Q: The target is CpcD from Cyanophyceae: MQNSSKCTTSYKILTSPSQYQPCHIRVPDLNKPIAAIRSDGKYYSLFKITDDTQQAVQLIKRLSARGEETIITKTVKGYGIWVFEPEAIA

The starting nanobody, numbered sequentially rather than by an antibody scheme, is: DVQLVESGGGLVQPGGSLRLSCVASGFKIDGDTIGWVRQAPGKGLEWVSEIDVFGYRLYADSVKGRFAISRDNAKNTLYLQMNRLKPEDTAVYYCARGEQRRRSLDYAGQGTQVTVSS

The two are predicted to dock like this:
């Protein structure tokens, strides 16, 4: 939606696998590794995978309203929604 | 309608092997994180292993090198090969879908009992 680019937006969409690196990170409140992506020196953990475009849009809207910084990946399997992890330990 | 059905548990001696199966319906097992958790008698749930959304296989330290997770997408079935079993592996084993970080696991089956005893 073009008007969303005027807001303090906190999401971006990546359509090519070369734009991010799959990885595993640890966070202080979990004692197991979690799936993440690395993009521009930041780590983002998986929030949701969905092939439902309306669900993806609603989730992005809710996450943005909470001030979450997100990345959306689009693949043949659907949309991945990833949330910034400022305390990630790679 | 999402359903996960575990099978393959049983009684086995220490050092033995078992292969657990989990048949999924209502979703594709390669479309989300899918894995195994277990609950020993009187204990909470313990994460065991998973195949994440990138296809990487991950294991808890306590089972690394002894257990092997795999899946057959054509049969929509997840497997756990358990080798060199120890009494501390005794538990009900559940397969489960979903990533733990942002929410509870989305769904788990009824479980299959594994008992390792001499």
């Amino acid at each position: 939606m073009q008007n969303s680019s005027k807001c303090t937006t906190s999401y971006k969409i990546l359509t090519s696998p070369s734009q991010y690196q799959p990885c595993h990170i640890r966070v202080p409140d979990l004692n197991k590794p979690i799936a993440a992506i690395r993009s521009d020196g930041k780590y983002y953990s998986l929030f949701k995978i969905t092939d439902d475009t309306q669900q993806a849009v609603q989730l992005i809207k809710r996450l943005s309203a909470r001030g979450e910084e997100t990345i959306i990946t689009k693949t043949v399997k659907g949309y991945g929604i990833w949330v910034f992890e400022p305390e990630a330990i790679a | 309608d999402v359903q996960l059905v575990e099978s393959g548990g049983g009684l086995v001696q220490p050092g033995g092997s078992l292969r657990l199966s989990c048949v999924a319906s209502g979703f594709k097992i390669d479309g989300d994180t899918i894995g195994w958790v277990r609950q020993a008698p009187g204990k909470g749930l313990e994460w065991v292993s998973e195949i994440d959304v990138f296809g990487y296989r991950l294991y808890a330290d306590s089972v690394k090198g002894r257990f092997a997770i795999s899946r057959d997408n054509a049969k929509n079935t997840l497997y756990l090969q358990m080798n060199r079993l120890k009494p501390e592996d005794t538990a009900v084993y559940y397969c489960a879908r979903g990533e733990q970080r942002r929410r509870s696991l989305d769904y788990a089956g009824q479980g299959t009992q594994v008992t390792v005893s001499s």

A: All structures and outcomes here are a model's predictions, unverified by measurement.

Q: Is the D52Y variant going to bind the target worse?

A: Yes, it is predicted to. The binder's Asp52, in CDR2, hydrogen-bonds to target His24 and rests against Ala35. With tyrosine, no reliable binding arrangement emerges, perhaps because the ring is too large for this spot. The starting design remains the parent, the best so far and the base for further mutations.

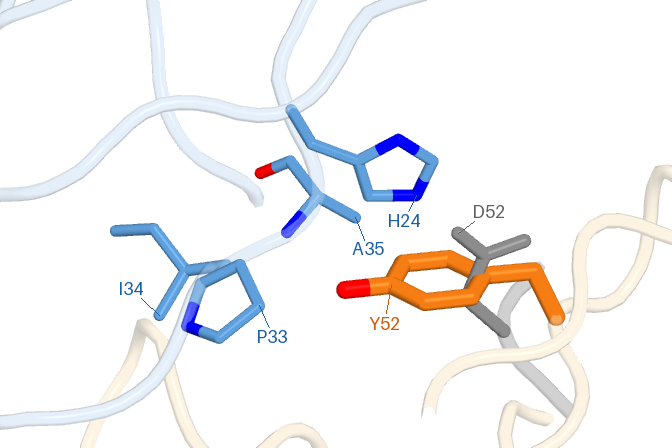
D52Y overlaid on the parent's pose, with the old side chain gray, the new one orange, and target residues including His24 and Ala35 blue. Dashes in these pictures mark polar contacts in a single prediction; some don't hold up in repeat predictions, and the text doesn't count them.

Q: Following R102I/R103S, how does the binder compare with the parent?

A: It is expected to bind comparably, so the parent stays. In CDR3, Arg102 forms a salt bridge with target Glu85 and lies against Phe47 and Val83. Isoleucine keeps none of this, and position 103 has no stable contact either way. Arg102's interactions look useful but appear dispensable here.

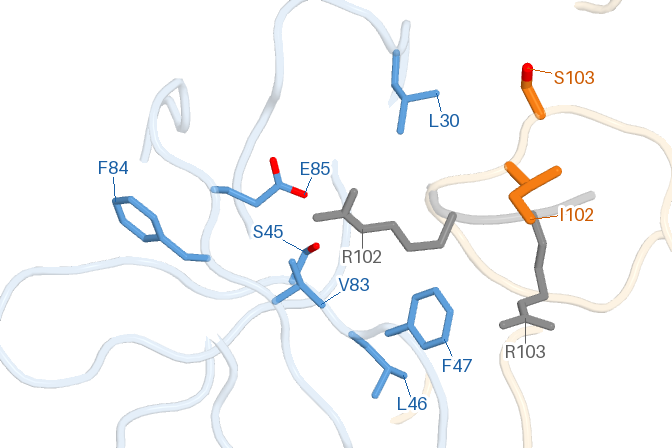
R102I/R103S beside target Phe47, Val83 and Glu85.

Q: How does E50I/E99D affect the thermodynamic favorability of binding?

A: It goes down in the model, which cannot place the variant with confidence. The binder's Glu50, at the base of CDR2, pairs with target Lys32, while Glu99 in CDR3 only grazes target Ile34 and Leu46. Losing the charge pair is a plausible cause, though the two mutations are not separated.

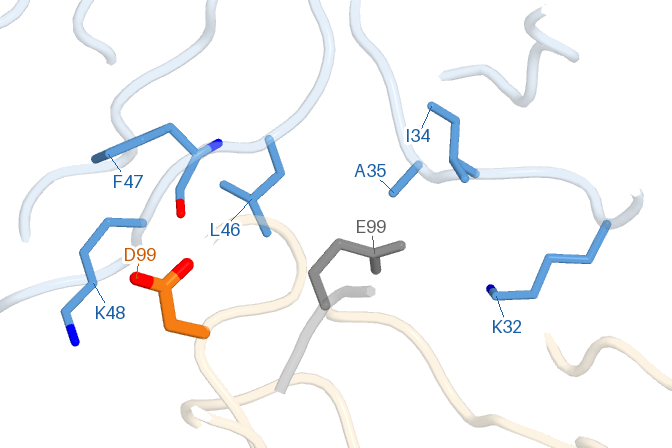
E99D overlaid on the parent's pose, near target Lys32, Ile34 and Leu46.

Q: Does R103G cost us anything in binding?

A: No, it gains predicted binding and becomes the parent. Neither residue at 103 makes a lasting target contact, but the binder's Glu99 now settles against target Leu46. Glycine permits backbone shapes that other residues resist, so it may help indirectly by letting CDR3 adjust.

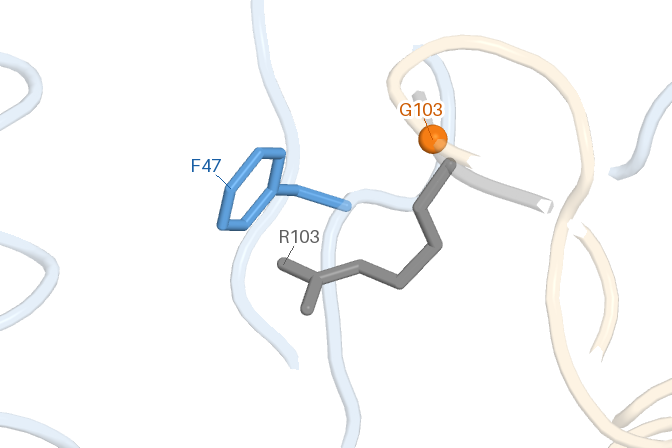
R103G with target Phe47.

Q: Will adding D32E weaken binding?

A: No, computed binding is about equal, and the mutation is not kept. This CDR1 position holds no steady contact with either acid, so the extra methylene seems to matter little in this pose.

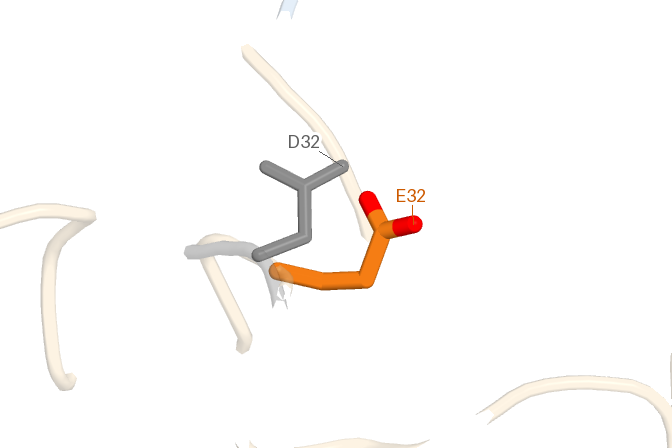
D32E, with no target residue close enough to draw.

Q: How does D30E/D52S compare with the parent?

A: Predicted binding is comparable, and the parent stands. The backbone hydrogen bond from the binder's Asp30 to target Lys77 fades to a glancing contact. Ser52, however, keeps both the hydrogen bond and the packing that Asp52 has with target His24. A small polar side chain appears sufficient there, even without a charge.

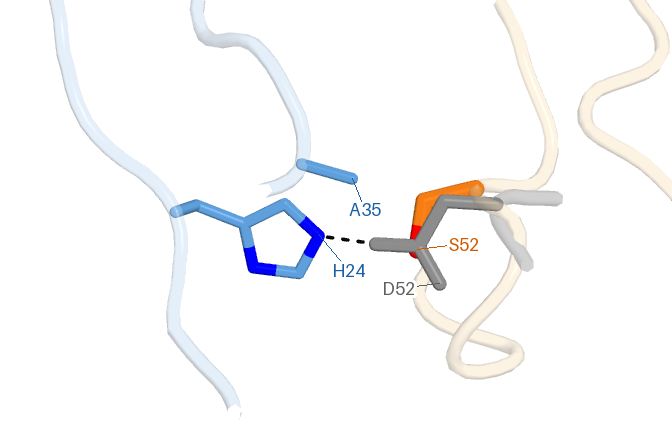
D52S beside target His24 and Ala35.

Q: What does Y56V/R102S do to the favorability of binding?

A: It falls in the prediction. Valine still meets target His24, as Tyr56 does, but Ser102 gives up salt bridges to target Glu68 and Glu85 and packing against Phe47 and Val83. CDR3 also trades contacts: Gln100 gains target Ile34 and Ala35 while Glu99 leaves Leu46. Since an earlier variant tolerates losing Arg102, that loss cannot simply take the blame.

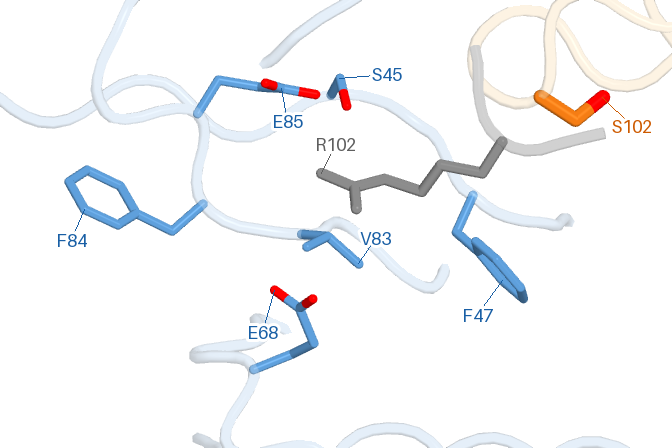
R102S near target Phe47, Glu68, Val83 and Glu85.

Q: Is there a binding cost to I34M?

A: Yes, a large predicted loss, with no dependable pose. The binder's Ile34 has no stable target contact, so the contacts do not explain it. This position usually points into a nanobody's core, and methionine might alter the support beneath CDR1.

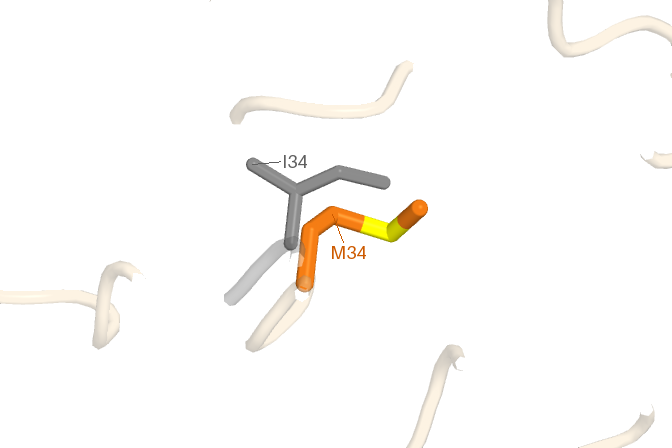
I34M, with no target residue near enough to show.

Q: Is T33L/Q100H going to bind worse?

A: Yes, worse in the model. Binder position 33 stays out of steady contact, and position 100 swaps light brushes with target Leu30 and Lys32 for one with Phe47. The binder shifts, gaining a hydrogen bond from its Gly103 backbone to target Lys32 but losing packing at target His24, Val27 and Leu46. Either mutation could be responsible.

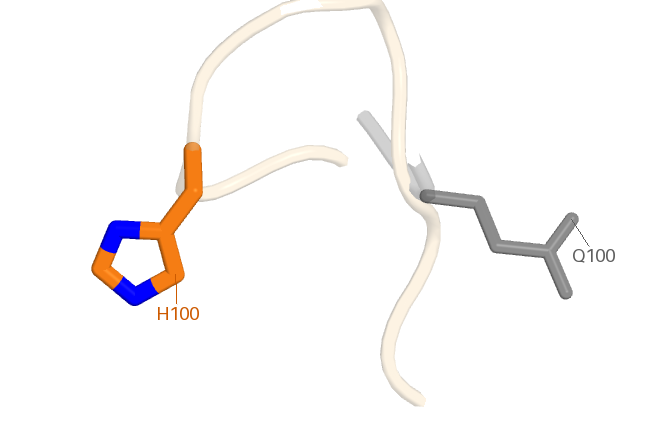
Q100H, with the parent overlaid on the new pose and no target residue within drawing range.

Q: After F54L/Y56A, how does binding compare?

A: It is predicted to be weaker than the parent's. Phe54 in CDR2 nestles among target Pro22, Ala35, Ala36 and Trp82. Leucine picks up Cys23 and His24 but loses Ala36 and Trp82, while the binder's Ala56 hardly reaches His24. These target strands seem to favor broad aromatic side chains, although neither ring is tested alone.

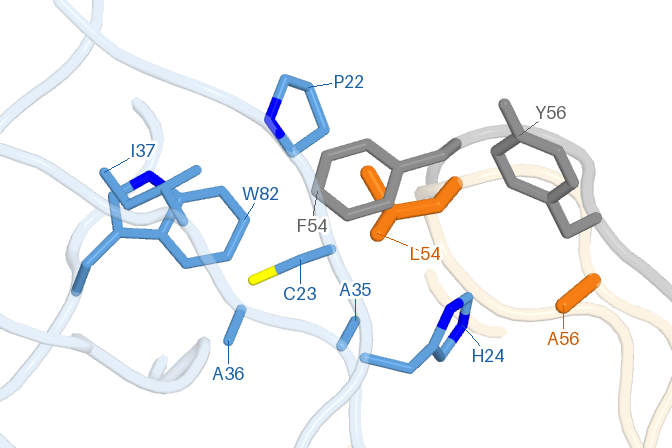
F54L/Y56A against target Pro22, His24, Ala35 and Trp82.

Q: How is the favorability of binding affected by E50V/R101Y?

A: It is computed to drop. Valine removes Glu50's salt bridge to target Lys32, and tyrosine removes Arg101's bridges to target Asp29 and Glu85. The binder moves, with Tyr101 lying against target Phe47 and bonding to it backbone to backbone. The binder's Arg102 takes over Asp29, but the new contacts apparently fail to compensate.

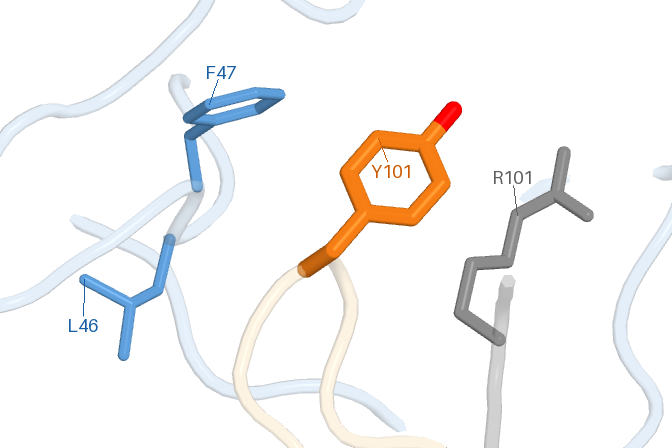
R101Y near target Leu46 and Phe47, with the parent overlaid on the new pose.

Q: Does G31L/T33L cost any binding?

A: No, it brings a large predicted gain and becomes the parent, with R103G retained. In CDR1, Gly31 only skims target Ile49, whereas Leu31 packs against Ile49 and Lys77. Leu33 just reaches target Lys32. The pose shifts: the binder's Asp30 forms a salt bridge with Lys77, Phe54 gains target His24, and Tyr56 gains target Pro33, while framework Trp47 lets go of Lys32 and Pro33.

Leucine suits the nonpolar surface of an isoleucine and a lysine's stem, making Leu31 the likelier contributor, but no variant isolates it.

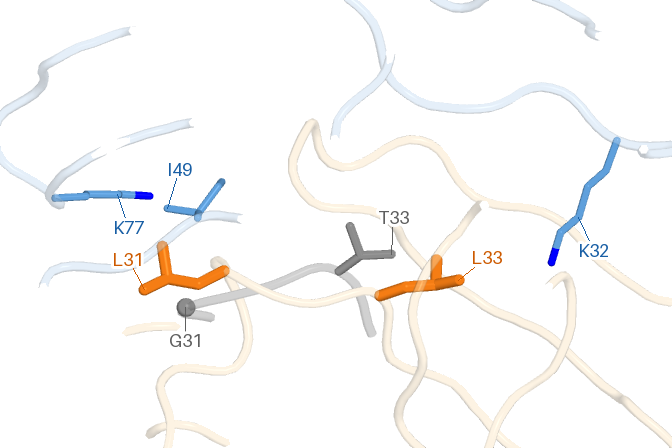
G31L/T33L with target Lys32, Ile49 and Lys77.

Q: Will D52E/F54S bind worse than this parent?

A: Yes, far worse by prediction, and no convincing pose remains. Serine cannot cover the surface that Phe54 occupies on target Pro22, His24, Ala35 and Trp82. Glutamate may also be too long to reproduce Asp52's hydrogen bond to His24. Both could contribute.

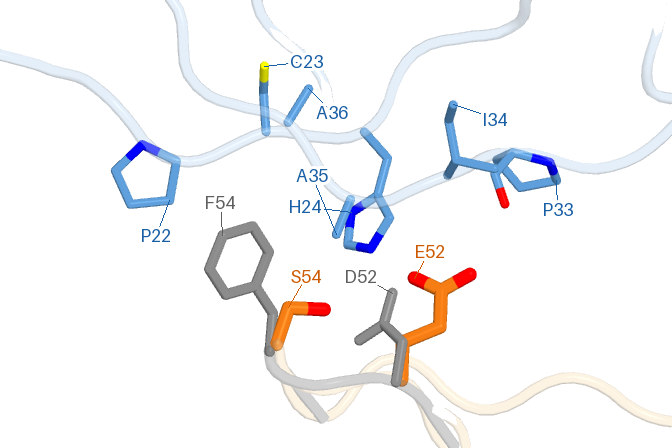
D52E/F54S overlaid on the parent's pose, near target Pro22, His24 and Ala35.

Q: Where does D32E/Q100H stand against the parent?

A: Its modelled binding is much weaker. In this parent, Gln100 rests on target Ile34 and Ala35 and hydrogen-bonds to the backbones of Ala35 and Leu46. Histidine keeps some packing but neither bond. The binder's Glu32 gains a salt bridge to target Lys48, while Asp30 loses its bridge to Lys77. Suspicion falls on histidine because D32E alone is neutral, though that is in an earlier parent.

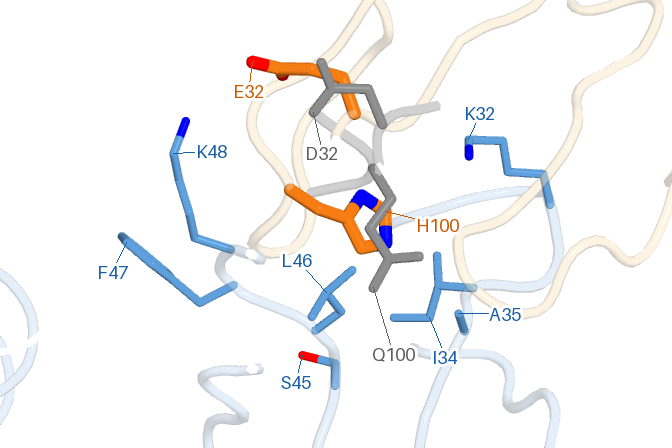
D32E/Q100H among target Ile34, Ala35, Leu46 and Lys48.

Q: What happens to the favorability of binding with R101M?

A: It falls sharply in the model. Methionine is long but uncharged, so Arg101's salt bridges to target Asp29 and Glu85 vanish. Met101 instead packs against target Phe47 and makes a backbone hydrogen bond with it, and the shifted binder loses its Asp30 salt bridge too. This single mutation suggests that arginine's charge anchors the pose.

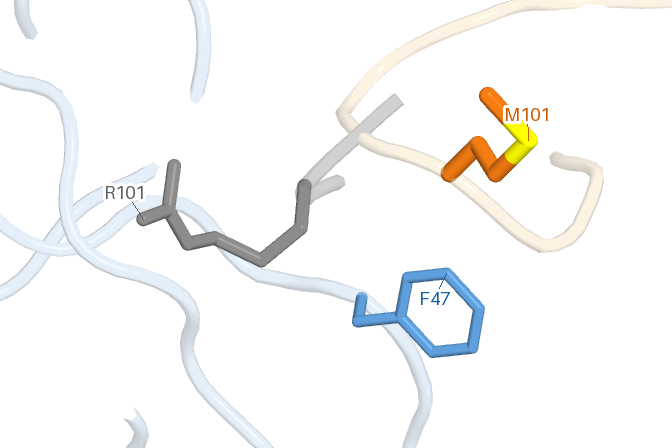
R101M beside target Phe47, with the parent overlaid on the new pose.

Q: Do we give up any binding with Y56F/Q100H?

A: Yes, the expected loss is large, and the variant has no trustworthy placement. Phenylalanine keeps the ring that Tyr56 lays against target His24 and Pro33, dropping only the hydroxyl. Histidine removes the amide with which Gln100 can bond to the target backbone. That seems the more disruptive change, but a role for the hydroxyl cannot be excluded.

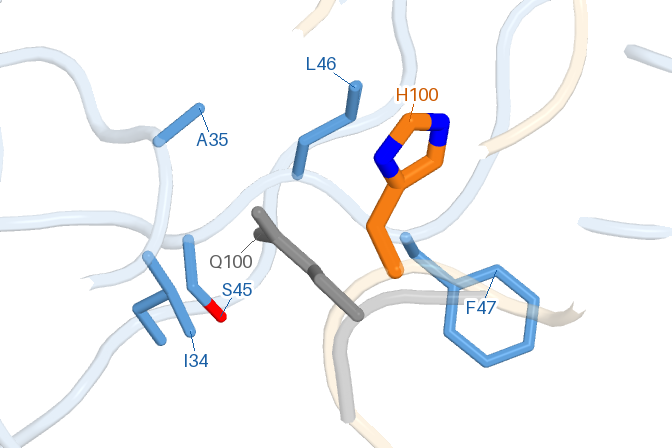
Q100H near target Ile34, Ala35 and Leu46.

Q: Is the R101I variant going to be a weaker binder?

A: Yes, it is predicted to be far weaker. The bridges to target Asp29 and Glu85 disappear from position 101, and isoleucine lies against target Phe47 in a shifted pose. The binder's Arg102 picks up Asp29 without rescuing the result. As with methionine, nonpolar packing seems a poor substitute for pairing with both acids.

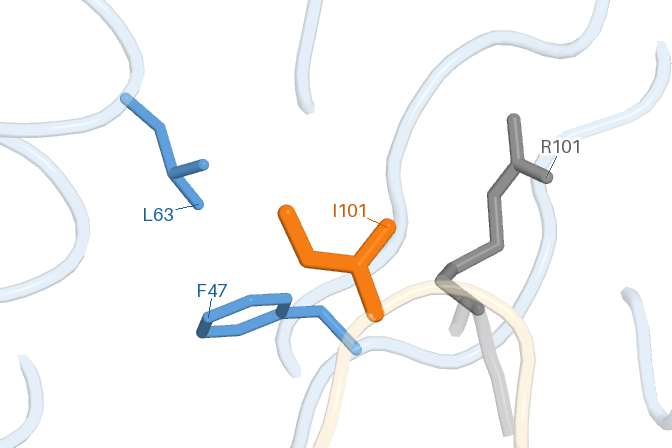
R101I with target Phe47 and Leu63, the parent overlaid on the new pose.

Q: Following I34M/Q100H, how does the binder compare?

A: It binds worse than the parent in the model. The binder's Met34, like Ile34, has no steady target contact. His100 loses glutamine's packing and hydrogen bonds and merely brushes target Phe47. The setback is milder than for I34M alone in the earlier parent, a difference the contacts do not explain.

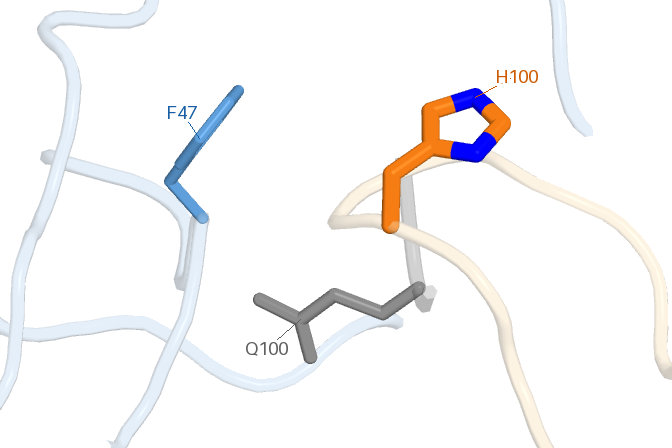
Q100H near target Phe47, with the parent overlaid on the new pose.

Q: How does V53M affect the favorability of binding?

A: The predicted drop is large. The binder's Val53 sits against target Leu46 and Ile49, and methionine keeps both while also reaching Trp82. The contacts therefore offer no clear cause. Compact, branched valine may fit with less strain than a long, flexible chain, so touching more of the target need not help.

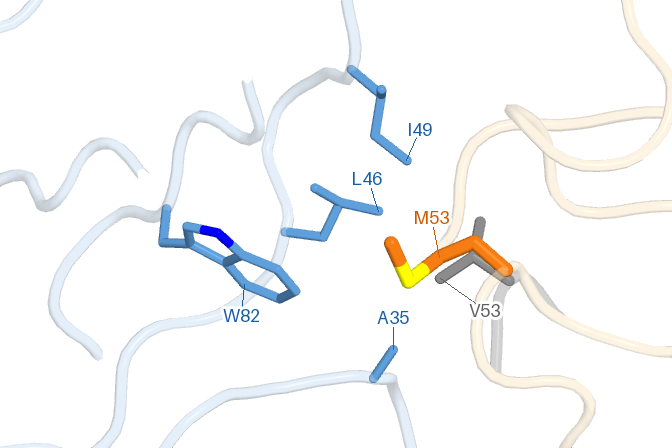
V53M among target Ala35, Leu46, Ile49 and Trp82.

Q: Which design is best overall?

A: The one carrying G31L/T33L/R103G: DVQLVESGGGLVQPGGSLRLSCVASGFKIDLDLIGWVRQAPGKGLEWVSEIDVFGYRLYADSVKGRFAISRDNAKNTLYLQMNRLKPEDTAVYYCARGEQRRGSLDYAGQGTQVTVSS

It is predicted to bind far better than the start, with moderate confidence in the modelled interface.

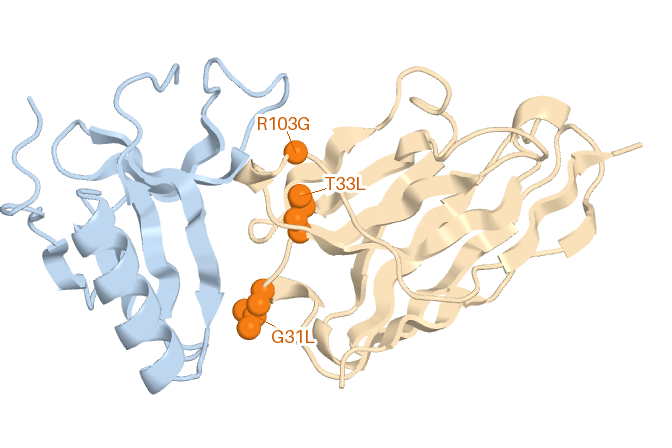
The whole final complex, with the target pale blue, the binder pale orange and the side chains that differ from the start as orange spheres.

Q: What does this target want from a binder?

A: The predictions favor well-fitted nonpolar contacts: Leu31 and a compact Val53 around target Ile49, and aromatic Phe54 and Tyr56 around target His24, with Phe54 extending to Pro22, Ala35 and Trp82. Leu31's benefit is seen only together with Leu33. Glycine at binder position 103 helps without a steady contact of its own.

They also favor matched polar partners. The clearest is Arg101 with target Asp29 and Glu85. Less directly supported are Glu50 with target Lys32, Asp30 with target Lys77, Gln100 with the target backbone at Ala35 and Leu46, and a small hydrogen-bonding residue at 52 for target His24.

They argue against nonpolar or aromatic replacements at binder position 101, bulk at 52, and methionine at 53 or 34. Every variant with histidine at 100, a nonpolar residue at 50, or no ring at 54 or 56 also fares worse, though always alongside another mutation.